# Changing a nanobody against a Lachnospiraceae protein

The target is a predicted transcriptional regulator from Lachnospiraceae, or possibly one domain of it.

Target sequence: MEFGNRLRKLRNQNGLSQKEVAIAISVSVNAISQYETNKRFPEPDVLVRLCKYYKISADYLLGLTEQQRSPQTTGEVLENTLSREQHVILDELIKMLNKEENIDGKHKDI

Starting nanobody, numbered sequentially rather than by an antibody scheme: QVQLQESGGGLVQAGGSLRLSCAASGSISIIAWMGWYRQAPGKQREFVAISIGRATNYAGSVKGRFTISRDNAKNTVYLQMNSLEPEDTAVYYCNVWVSPTQYWGQGTQVTVSA

Backbone model:
């Protein structure tokens, strides 16, 4: 299933209009339409906002898993099957966004 | 800062294949993703394919025919284009995110003749 089709499916499952999603994640309605029709791929911060809004993994949106919910949001037995590798993309995106906020660049691993 | 060098475009007959390359160089820290967009004459630039970590995503019109891949050691992304159709004729642009900055290549022409 293509990215845009997964995104449209999520919106329909939640009973939302494109306008409602656009407002919620601070993008234009045209941008939502373009993402859902696979004409445009969302930038990193938009992808993170979509995952947070729908409470799903980036790995689900990108087609790496069929599991829609993040393991941390449910904690249930059904979600325990998601491997650490399936979260790698979200971790990479979060590091990129946090790098912009941590501009001094001198922090060591703790 | 980041320079992108695209190559591999050209003229090919319908049903043929081409492989595009885009090498990123310069002051590169971490590449978030690499991808391809295209623009046909008189049309808007449109998404073709993207590589994010181990995930890949494609426009519906190219899925099954095009394959994106990366060589992270060379900071290079590839687009293998098979079963080319005249509708694939466009300038193909490499797109790279080195957060928070987006970079675009100069473009490489792909022309598919009937």
């Amino acid at each position: 299933m293509e990215f845009g089709n997964r995104l449209r499916k999520l919106r329909n499952q939640n009973g939302l209009s494109q306008k409602e999603v656009a407002i919620a994640i601070s993008v234009s309605v045209n941008a939502i339409s373009q993402y859902e029709t696979n004409k445009r791929f969302p930038e990193p911060d938009v992808l993170v906002r979509l995952c947070k809004y729908y409470k799903i993994s980036a790995d689900y949106l990108l087609g790496l898993t069929e599991q829609q919910r993040s393991p941390q949001t449910t904690g249930e037995v059904l979600e325990n099957t998601l491997s650490r590798e399936q979260h790698v993309i979200l971790d990479e995106l979060i590091k990129m966004l946090n790098k912009e906020e941590n501009i001094d660049g001198k922090h060591k691993d703790i | 800062q980041v320079q992108l060098q695209e190559s591999g475009g050209g003229l090919v007959q319908a049903g043929g294949s081409l492989r595009l390359s885009c090498a990123a160089s310069g002051s590169i820290s971490i590449i978030a993703w690499m991808g391809w967009y295209r623009q046909a004459p008189g049309k808007q630039r449109e998404f073709v394919a993207i590589s994010i970590g181990r995930a890949t995503n494609y426009a519906g019109s190219v899925k099954g025919r095009f394959t994106i891949s990366r060589d992270n050691a060379k900071n290079t992304v590839y687009l293998q284009m098979n079963s080319l159709e005249p509708e694939d004729t466009a300038v193909y642009y490499c797109n790279v995110w080195v957060s928070p900055t987006q970079y675009w290549g100069q473009g490489t022409q792909v022309t598919v003749s009937a």

All structures and effects on binding described here are computed, not measured.

## 1. T56K

Problem: Does T56K, in CDR2, make the binder stick better to the target than the starting design, our first reference?

Solution: No, predicted binding stays roughly where it was. The binder's Thr56 only grazes target Leu62, and the longer, positively charged lysine finds no lasting partner. Little seems to be lost or gained, and the reference stands.

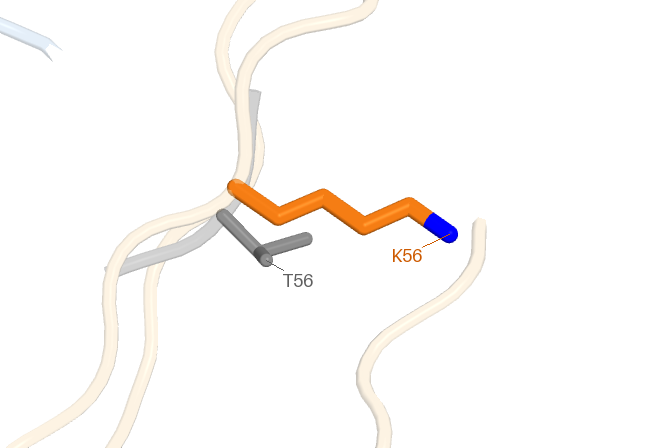
T56K, with no target residue near enough to draw; close-ups show old side chains in gray, new ones in orange and target residues in blue. Throughout, dashed lines are the polar contacts of just the one model drawn; the text counts only contacts that most of the models share.

## 2. I52T

Problem: Is binding to the target enhanced by the CDR2 variant I52T?

Solution: No, predicted binding is diminished, and the change is dropped. The binder's Ile52 rests against target Phe41 and Leu62, both hydrophobic. Threonine keeps the branched shape but is smaller and carries a hydroxyl, so it probably covers this surface less well. The variant has no reliable placement on the target, which leaves its own contacts unknown.

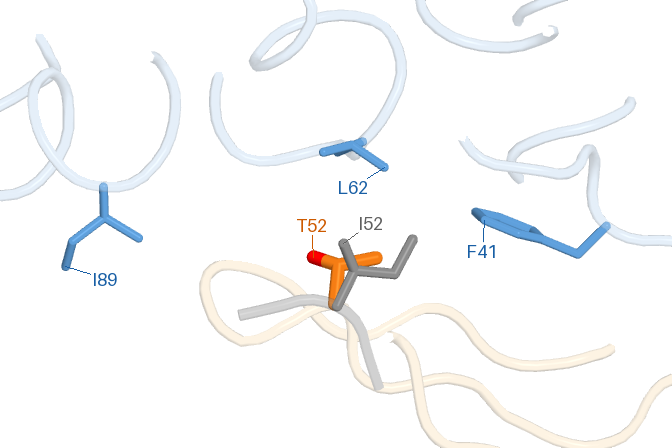
I52T beside target Phe41, Leu62 and Ile89.

## 3. I52R and G53S

Problem: Is this binder improved by I52R and G53S, neighbors in CDR2?

Solution: It appears not; predicted binding worsens sharply, and neither change is kept. The binder's Gly53 has no stable contact to lose, whereas arginine at 52 puts a long, charged side chain where isoleucine meets target Phe41 and Leu62. That mismatch is a plausible cause, but the changes come together and the modelled complex is too uncertain to separate them.

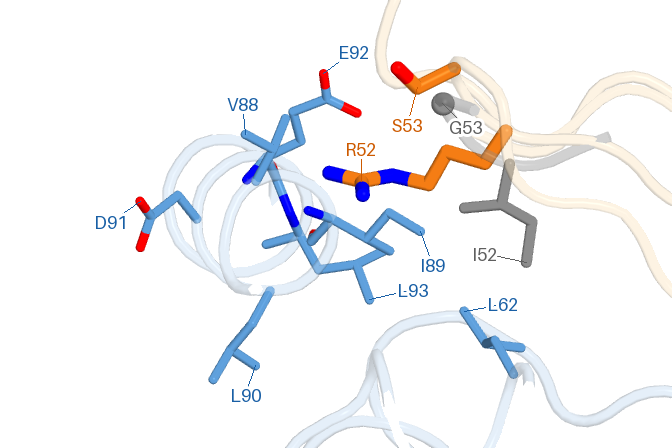
I52R and G53S laid onto the reference pose, near target Leu62, Ile89, Glu92 and Leu93.

## 4. S29T and N57R

Problem: Do S29T in CDR1 and N57R in CDR2 help the binder hold on to the target?

Solution: No, they make predicted binding much worse, so the reference stays. The binder's Ser29 makes no steady contact, while its Asn57 lies against target Phe41. A bulky, charged arginine may not fit where the compact, neutral amide does. With no dependable pose, however, this design alone cannot assign the loss to either change.

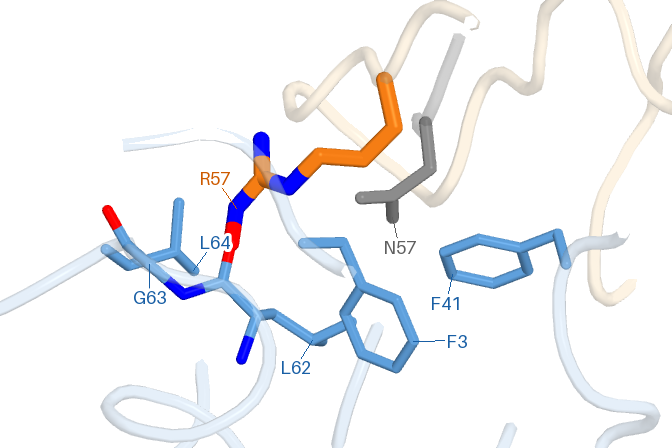
N57R near target Phe3, Phe41, Leu62 and Leu64.

## 5. G53R and R54K

Problem: Does the CDR2 variant with G53R and R54K show enhanced binding?

Solution: No, predicted binding is essentially unaltered, although the contacts shift. The binder's Arg54 forms a salt bridge with target Asp59, leans on Leu64 and hydrogen-bonds to the backbone of Glu85. Lysine keeps the charge but lacks arginine's broad hydrogen-bonding tip, and it only brushes Leu64.

Meanwhile, the new Arg53 reaches target Val88, where glycine had no steady partner. The binder's Asn57 also gains a hydrogen bond to the backbone of target Phe3, and its Trp97 now meets target Met96. Gains and losses may cancel. Neither change is carried forward.

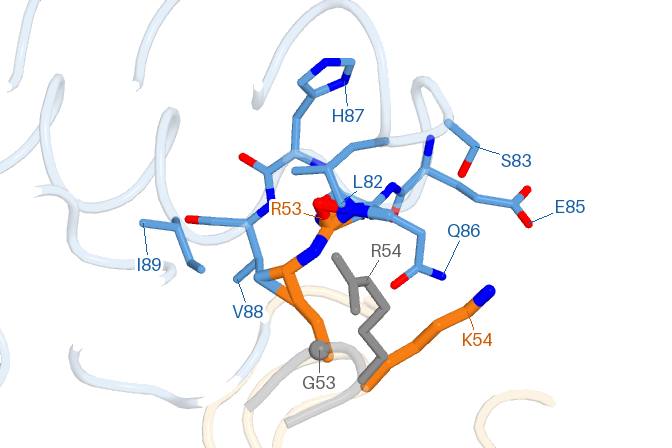
G53R and R54K, with the old binder laid onto the new pose, near target Glu85, Val88 and Ile89.

## 6. I52T and N57S

Problem: Is the binder improved by pairing I52T with N57S in CDR2?

Solution: It appears not; predicted binding worsens, and the pair is set aside. Both changes shrink binder side chains that touch target Phe41, and Ile52 also covers target Leu62. No trustworthy pose emerges. I52T already causes a comparable decline alone, so we learn little about Ser57 except that it offers no rescue.

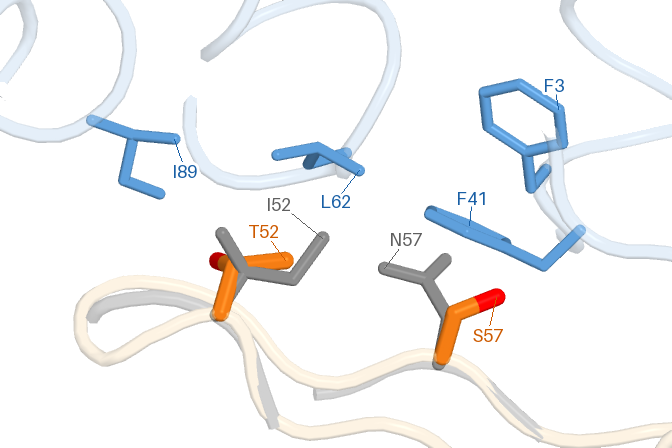
I52T and N57S laid onto the reference pose, near target Phe3, Phe41 and Leu62.

## 7. I52A

Problem: Does I52A, in CDR2, give the binder a better grip on the target?

Solution: No, it makes predicted binding worse and is not kept. Alanine is nonpolar, but its methyl group probably cannot span target Phe41 and Leu62 as isoleucine does, and the binder's position becomes uncertain. Together with I52T, this suggests that the site needs hydrophobic volume, and that avoiding a polar group is not enough.

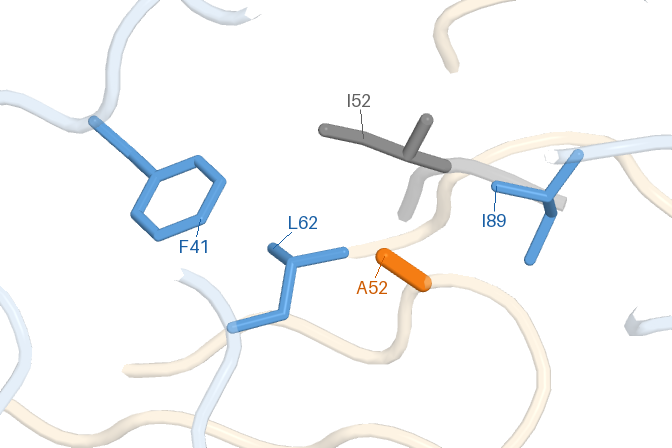
I52A beside target Phe41, Leu62 and Ile89.

## 8. I50L and A55E

Problem: Is binding enhanced by the variant carrying I50L and A55E, both in CDR2?

Solution: No, predicted binding is greatly diminished, and the reference is unchanged. The binder's Ile50 sits against target Phe41, and leucine moves the branch point of that side chain. Its Ala55 nestles against target Leu62 and Leu64, a greasy setting likely to disfavor a larger, charged glutamate. Either change could be responsible, and there is no credible pose to inspect.

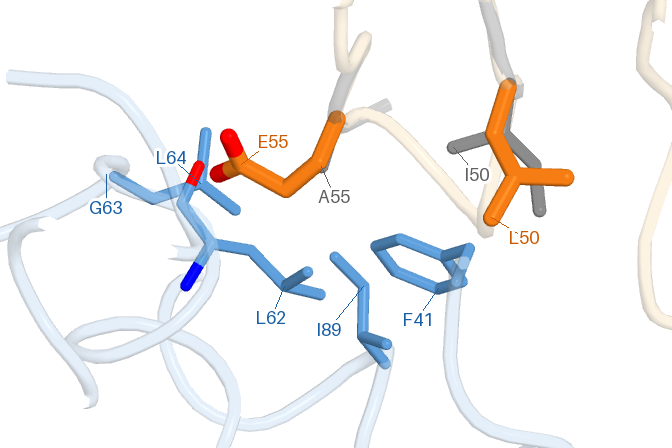
I50L and A55E laid onto the reference pose, near target Phe41, Leu62 and Leu64.

## 9. I52F and T56P

Problem: Is this binder improved by the CDR2 changes I52F and T56P?

Solution: It appears not; predicted binding falls steeply, and both are discarded. Phenylalanine keeps binder position 52 hydrophobic, but its flat ring may not fit against target Phe41 and Leu62. The binder's Thr56 hardly touches Leu62, yet proline restricts the backbone and could reshape the loop. The variant cannot be placed with confidence, so both explanations remain open.

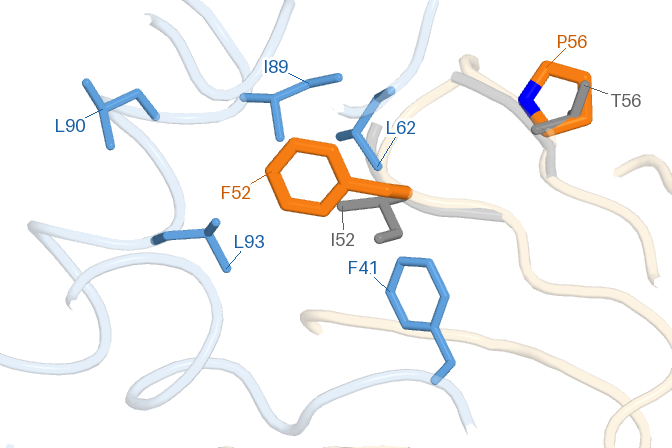
I52F and T56P laid onto the reference pose, near target Phe41, Leu62, Ile89 and Leu93.

## 10. S29T

Problem: Does the CDR1 change S29T, on its own, make the binder stick better?

Solution: No, predicted binding stays about level, and the change is not adopted. Neither serine nor threonine here engages the target steadily. Elsewhere, the hydrogen bond from the binder's framework Tyr37 to the backbone of target Phe41 disappears without evident cost. This mild result points to N57R as the likelier source of the loss in design 4.

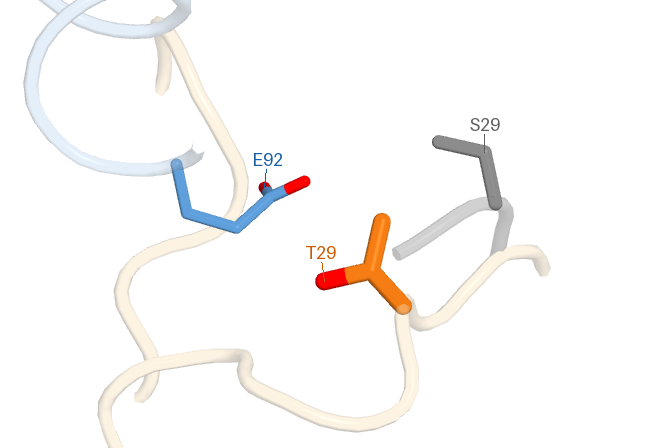
S29T near target Glu92, with the old binder laid onto the new pose.

## 11. I28S

Problem: Is binding to the target enhanced by the CDR1 variant I28S?

Solution: Yes, predicted binding is enhanced, and this design becomes the reference. Neither the binder's Ile28 nor the small, polar serine replacing it has a stable contact with the target, so the contacts do not explain the gain. An indirect effect on the loop's shape is possible.

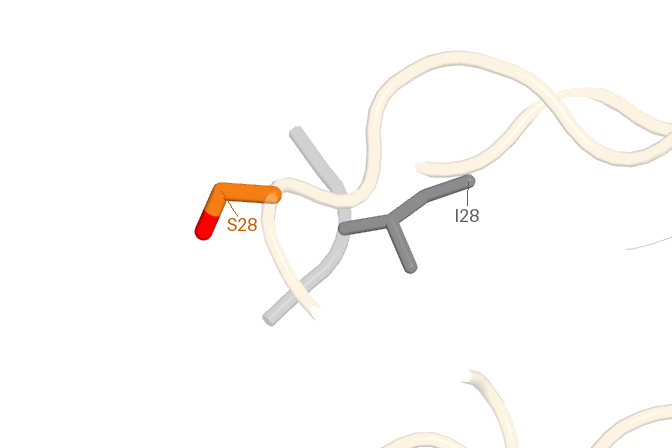
I28S, with the old binder laid onto the new pose and no target residue near enough to draw.

## 12. W33Y and P100G

Problem: Is this binder improved by W33Y in CDR1 and P100G in CDR3?

Solution: It appears so; predicted binding improves, and both changes join I28S in the new reference. The binder's Trp33 lies against target Phe41, Glu43, Pro44 and Leu47. Tyrosine keeps the aromatic contact with Phe41, Glu43 and Pro44, exchanges Leu47 for Met96, and adds a hydrogen bond to the backbone of target Pro42. Its ring and hydroxyl seem well matched to a loop offering both nonpolar surface and accessible backbone.

The binder's Pro100 rests on target Ile103, whereas the more flexible glycine just skims Met96. The new hydrogen bond is an appealing explanation, but neither change is tested alone.

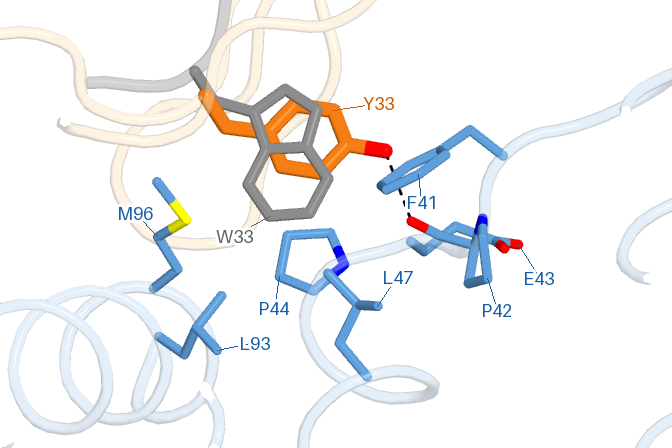
W33Y among target Phe41, Pro42, Glu43, Pro44, Leu47 and Met96.

## 13. A32L and G53E

Problem: Do A32L in CDR1 and G53E in CDR2 make the binder stick better to the target?

Solution: Yes, they improve predicted binding, and the reference now includes both. The binder's Ala32 scarcely reaches target Met96, while the larger leucine settles against Glu92 and Leu93 on a target helix. Its Gly53 only grazes target Glu92, while glutamate lays its side chain against Ile89.

The added contact with this helix probably helps, even though the binder's Glu53 brings a negative charge close to that of target Glu92. The credit belongs to the pair, and the result does not show that the charge itself is useful.

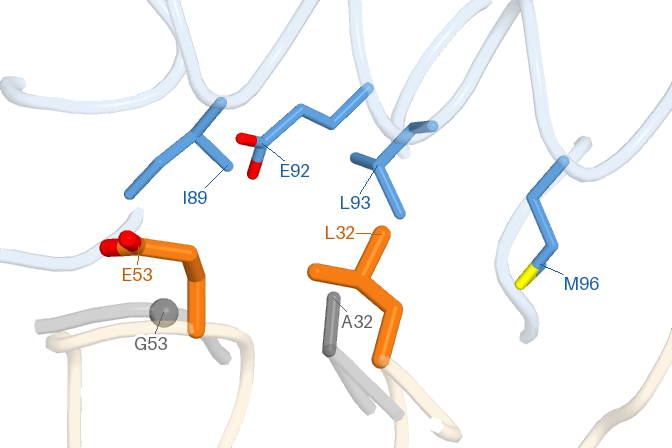
A32L and G53E beside target Ile89, Glu92, Leu93 and Met96.

## 14. V98I and S99R

Problem: Does the CDR3 variant with V98I and S99R show enhanced binding?

Solution: No, predicted binding is essentially unaltered, so the reference stands. Binder position 98 has no steady contact as either valine or isoleucine. The binder's Ser99 lightly touches target Met96, Lys99 and Glu100, and arginine keeps only the faint contacts with Met96 and Lys99. The extra bulk seems to find little to hold.

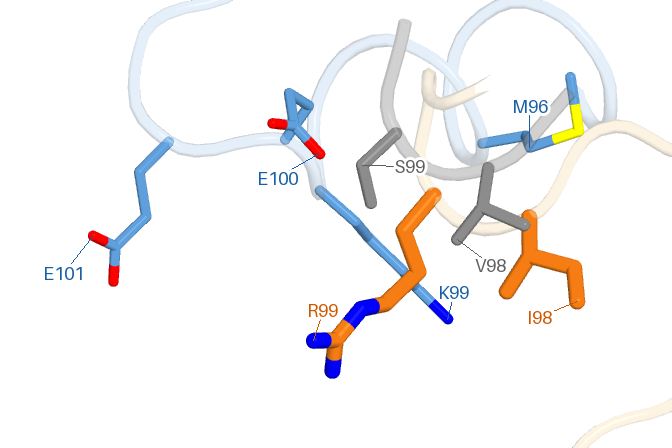
V98I and S99R near target Met96, Lys99, Glu100 and Glu101.

## 15. S99R

Problem: Is the binder improved by S99R alone in CDR3?

Solution: It appears not; predicted binding hardly moves, and the change is left out. The binder's Arg99 again brushes target Met96 and Lys99 and loses serine's slight contact with Glu100. No salt bridge forms, a reminder that nearby opposite charges need not pair. V98I is therefore unlikely to be masking a benefit in design 14.

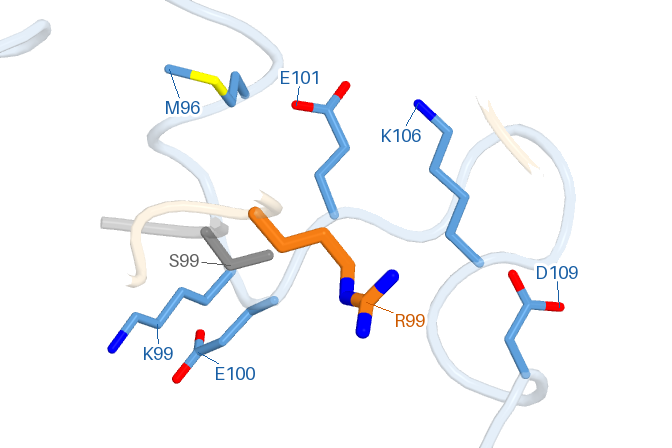
S99R near target Met96, Lys99, Glu100, Glu101 and Asp109.

## 16. I50K and I52Y

Problem: Do I50K and I52Y, both in CDR2, strengthen the binder's hold on the target?

Solution: No, they make predicted binding far worse, and neither is kept. Both of these binder isoleucines press on target Phe41, and Ile52 also meets Leu62. Lysine brings charge to this hydrophobic patch and tyrosine brings a wide ring with a hydroxyl, so either could disrupt the fit. The model finds no convincing arrangement for the pair.

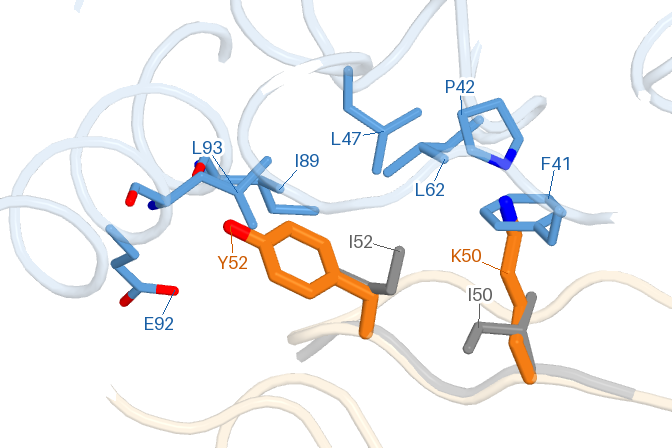
I50K and I52Y laid onto the reference pose, near target Phe41, Leu47, Leu62 and Leu93.

## What the predictions favor

The best is design 13, which carries I28S, A32L, W33Y, G53E and P100G. It is predicted to bind far better than the starting design, and its interface is modelled with confidence.

Final sequence: QVQLQESGGGLVQAGGSLRLSCAASGSSSIILYMGWYRQAPGKQREFVAISIERATNYAGSVKGRFTISRDNAKNTVYLQMNSLEPEDTAVYYCNVWVSGTQYWGQGTQVTVSA

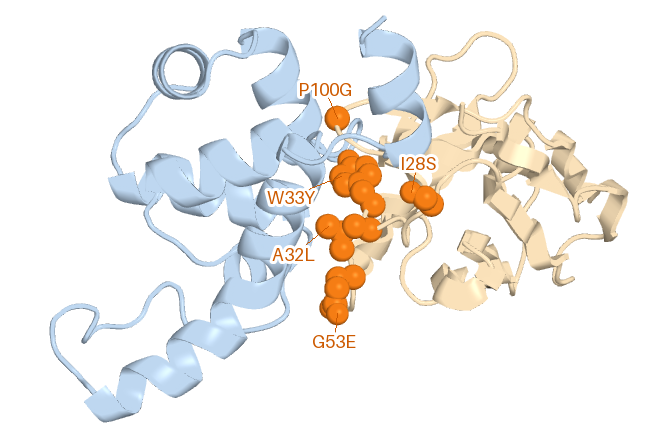
The final complex, with the target in pale blue, the binder in pale orange and side chains that differ from the start as orange spheres.

The predictions favor a close, largely hydrophobic fit around target Phe41 and Leu62. The binder's Tyr33, Phe47, Ile50, Ile52 and Asn57 all meet Phe41, while Ile52 and the small Ala55 cover Leu62. Isoleucine is preferred at 52: smaller residues lower predicted binding, and larger ones, tested only with other changes, accompany large losses. Ile50, Ala55 and the compact, neutral Asn57 also look worth keeping, though the evidence comes from paired changes.

The target's loop from Lys39 to Pro44 suits aromatic residues and backbone hydrogen bonds. The binder's Tyr33 bonds to the backbone of target Pro42, its Tyr37 to that of Phe41, and its Phe47 backbone to that of Lys39. The binder's Trp97 adds contact with target Glu43 and Pro44.

At binder positions 32 and 53, the predictions favor the leucine and glutamate pair, long enough to reach target Ile89, Glu92 and Leu93. The binder's Arg54 supplies a salt bridge to target Asp59, though design 5 suggests that its loss can be offset. Ser28 is favored for reasons the contacts do not reveal, and Gly100 only in company with Tyr33.

Lysine at binder position 56, threonine at 29, isoleucine at 98 and arginine at 99 bring no predicted gain. The changes to avoid are those that shrink Ile52, put charge or extra bulk against target Phe41, Leu62 and Leu64, or, less certainly, place a proline at binder position 56.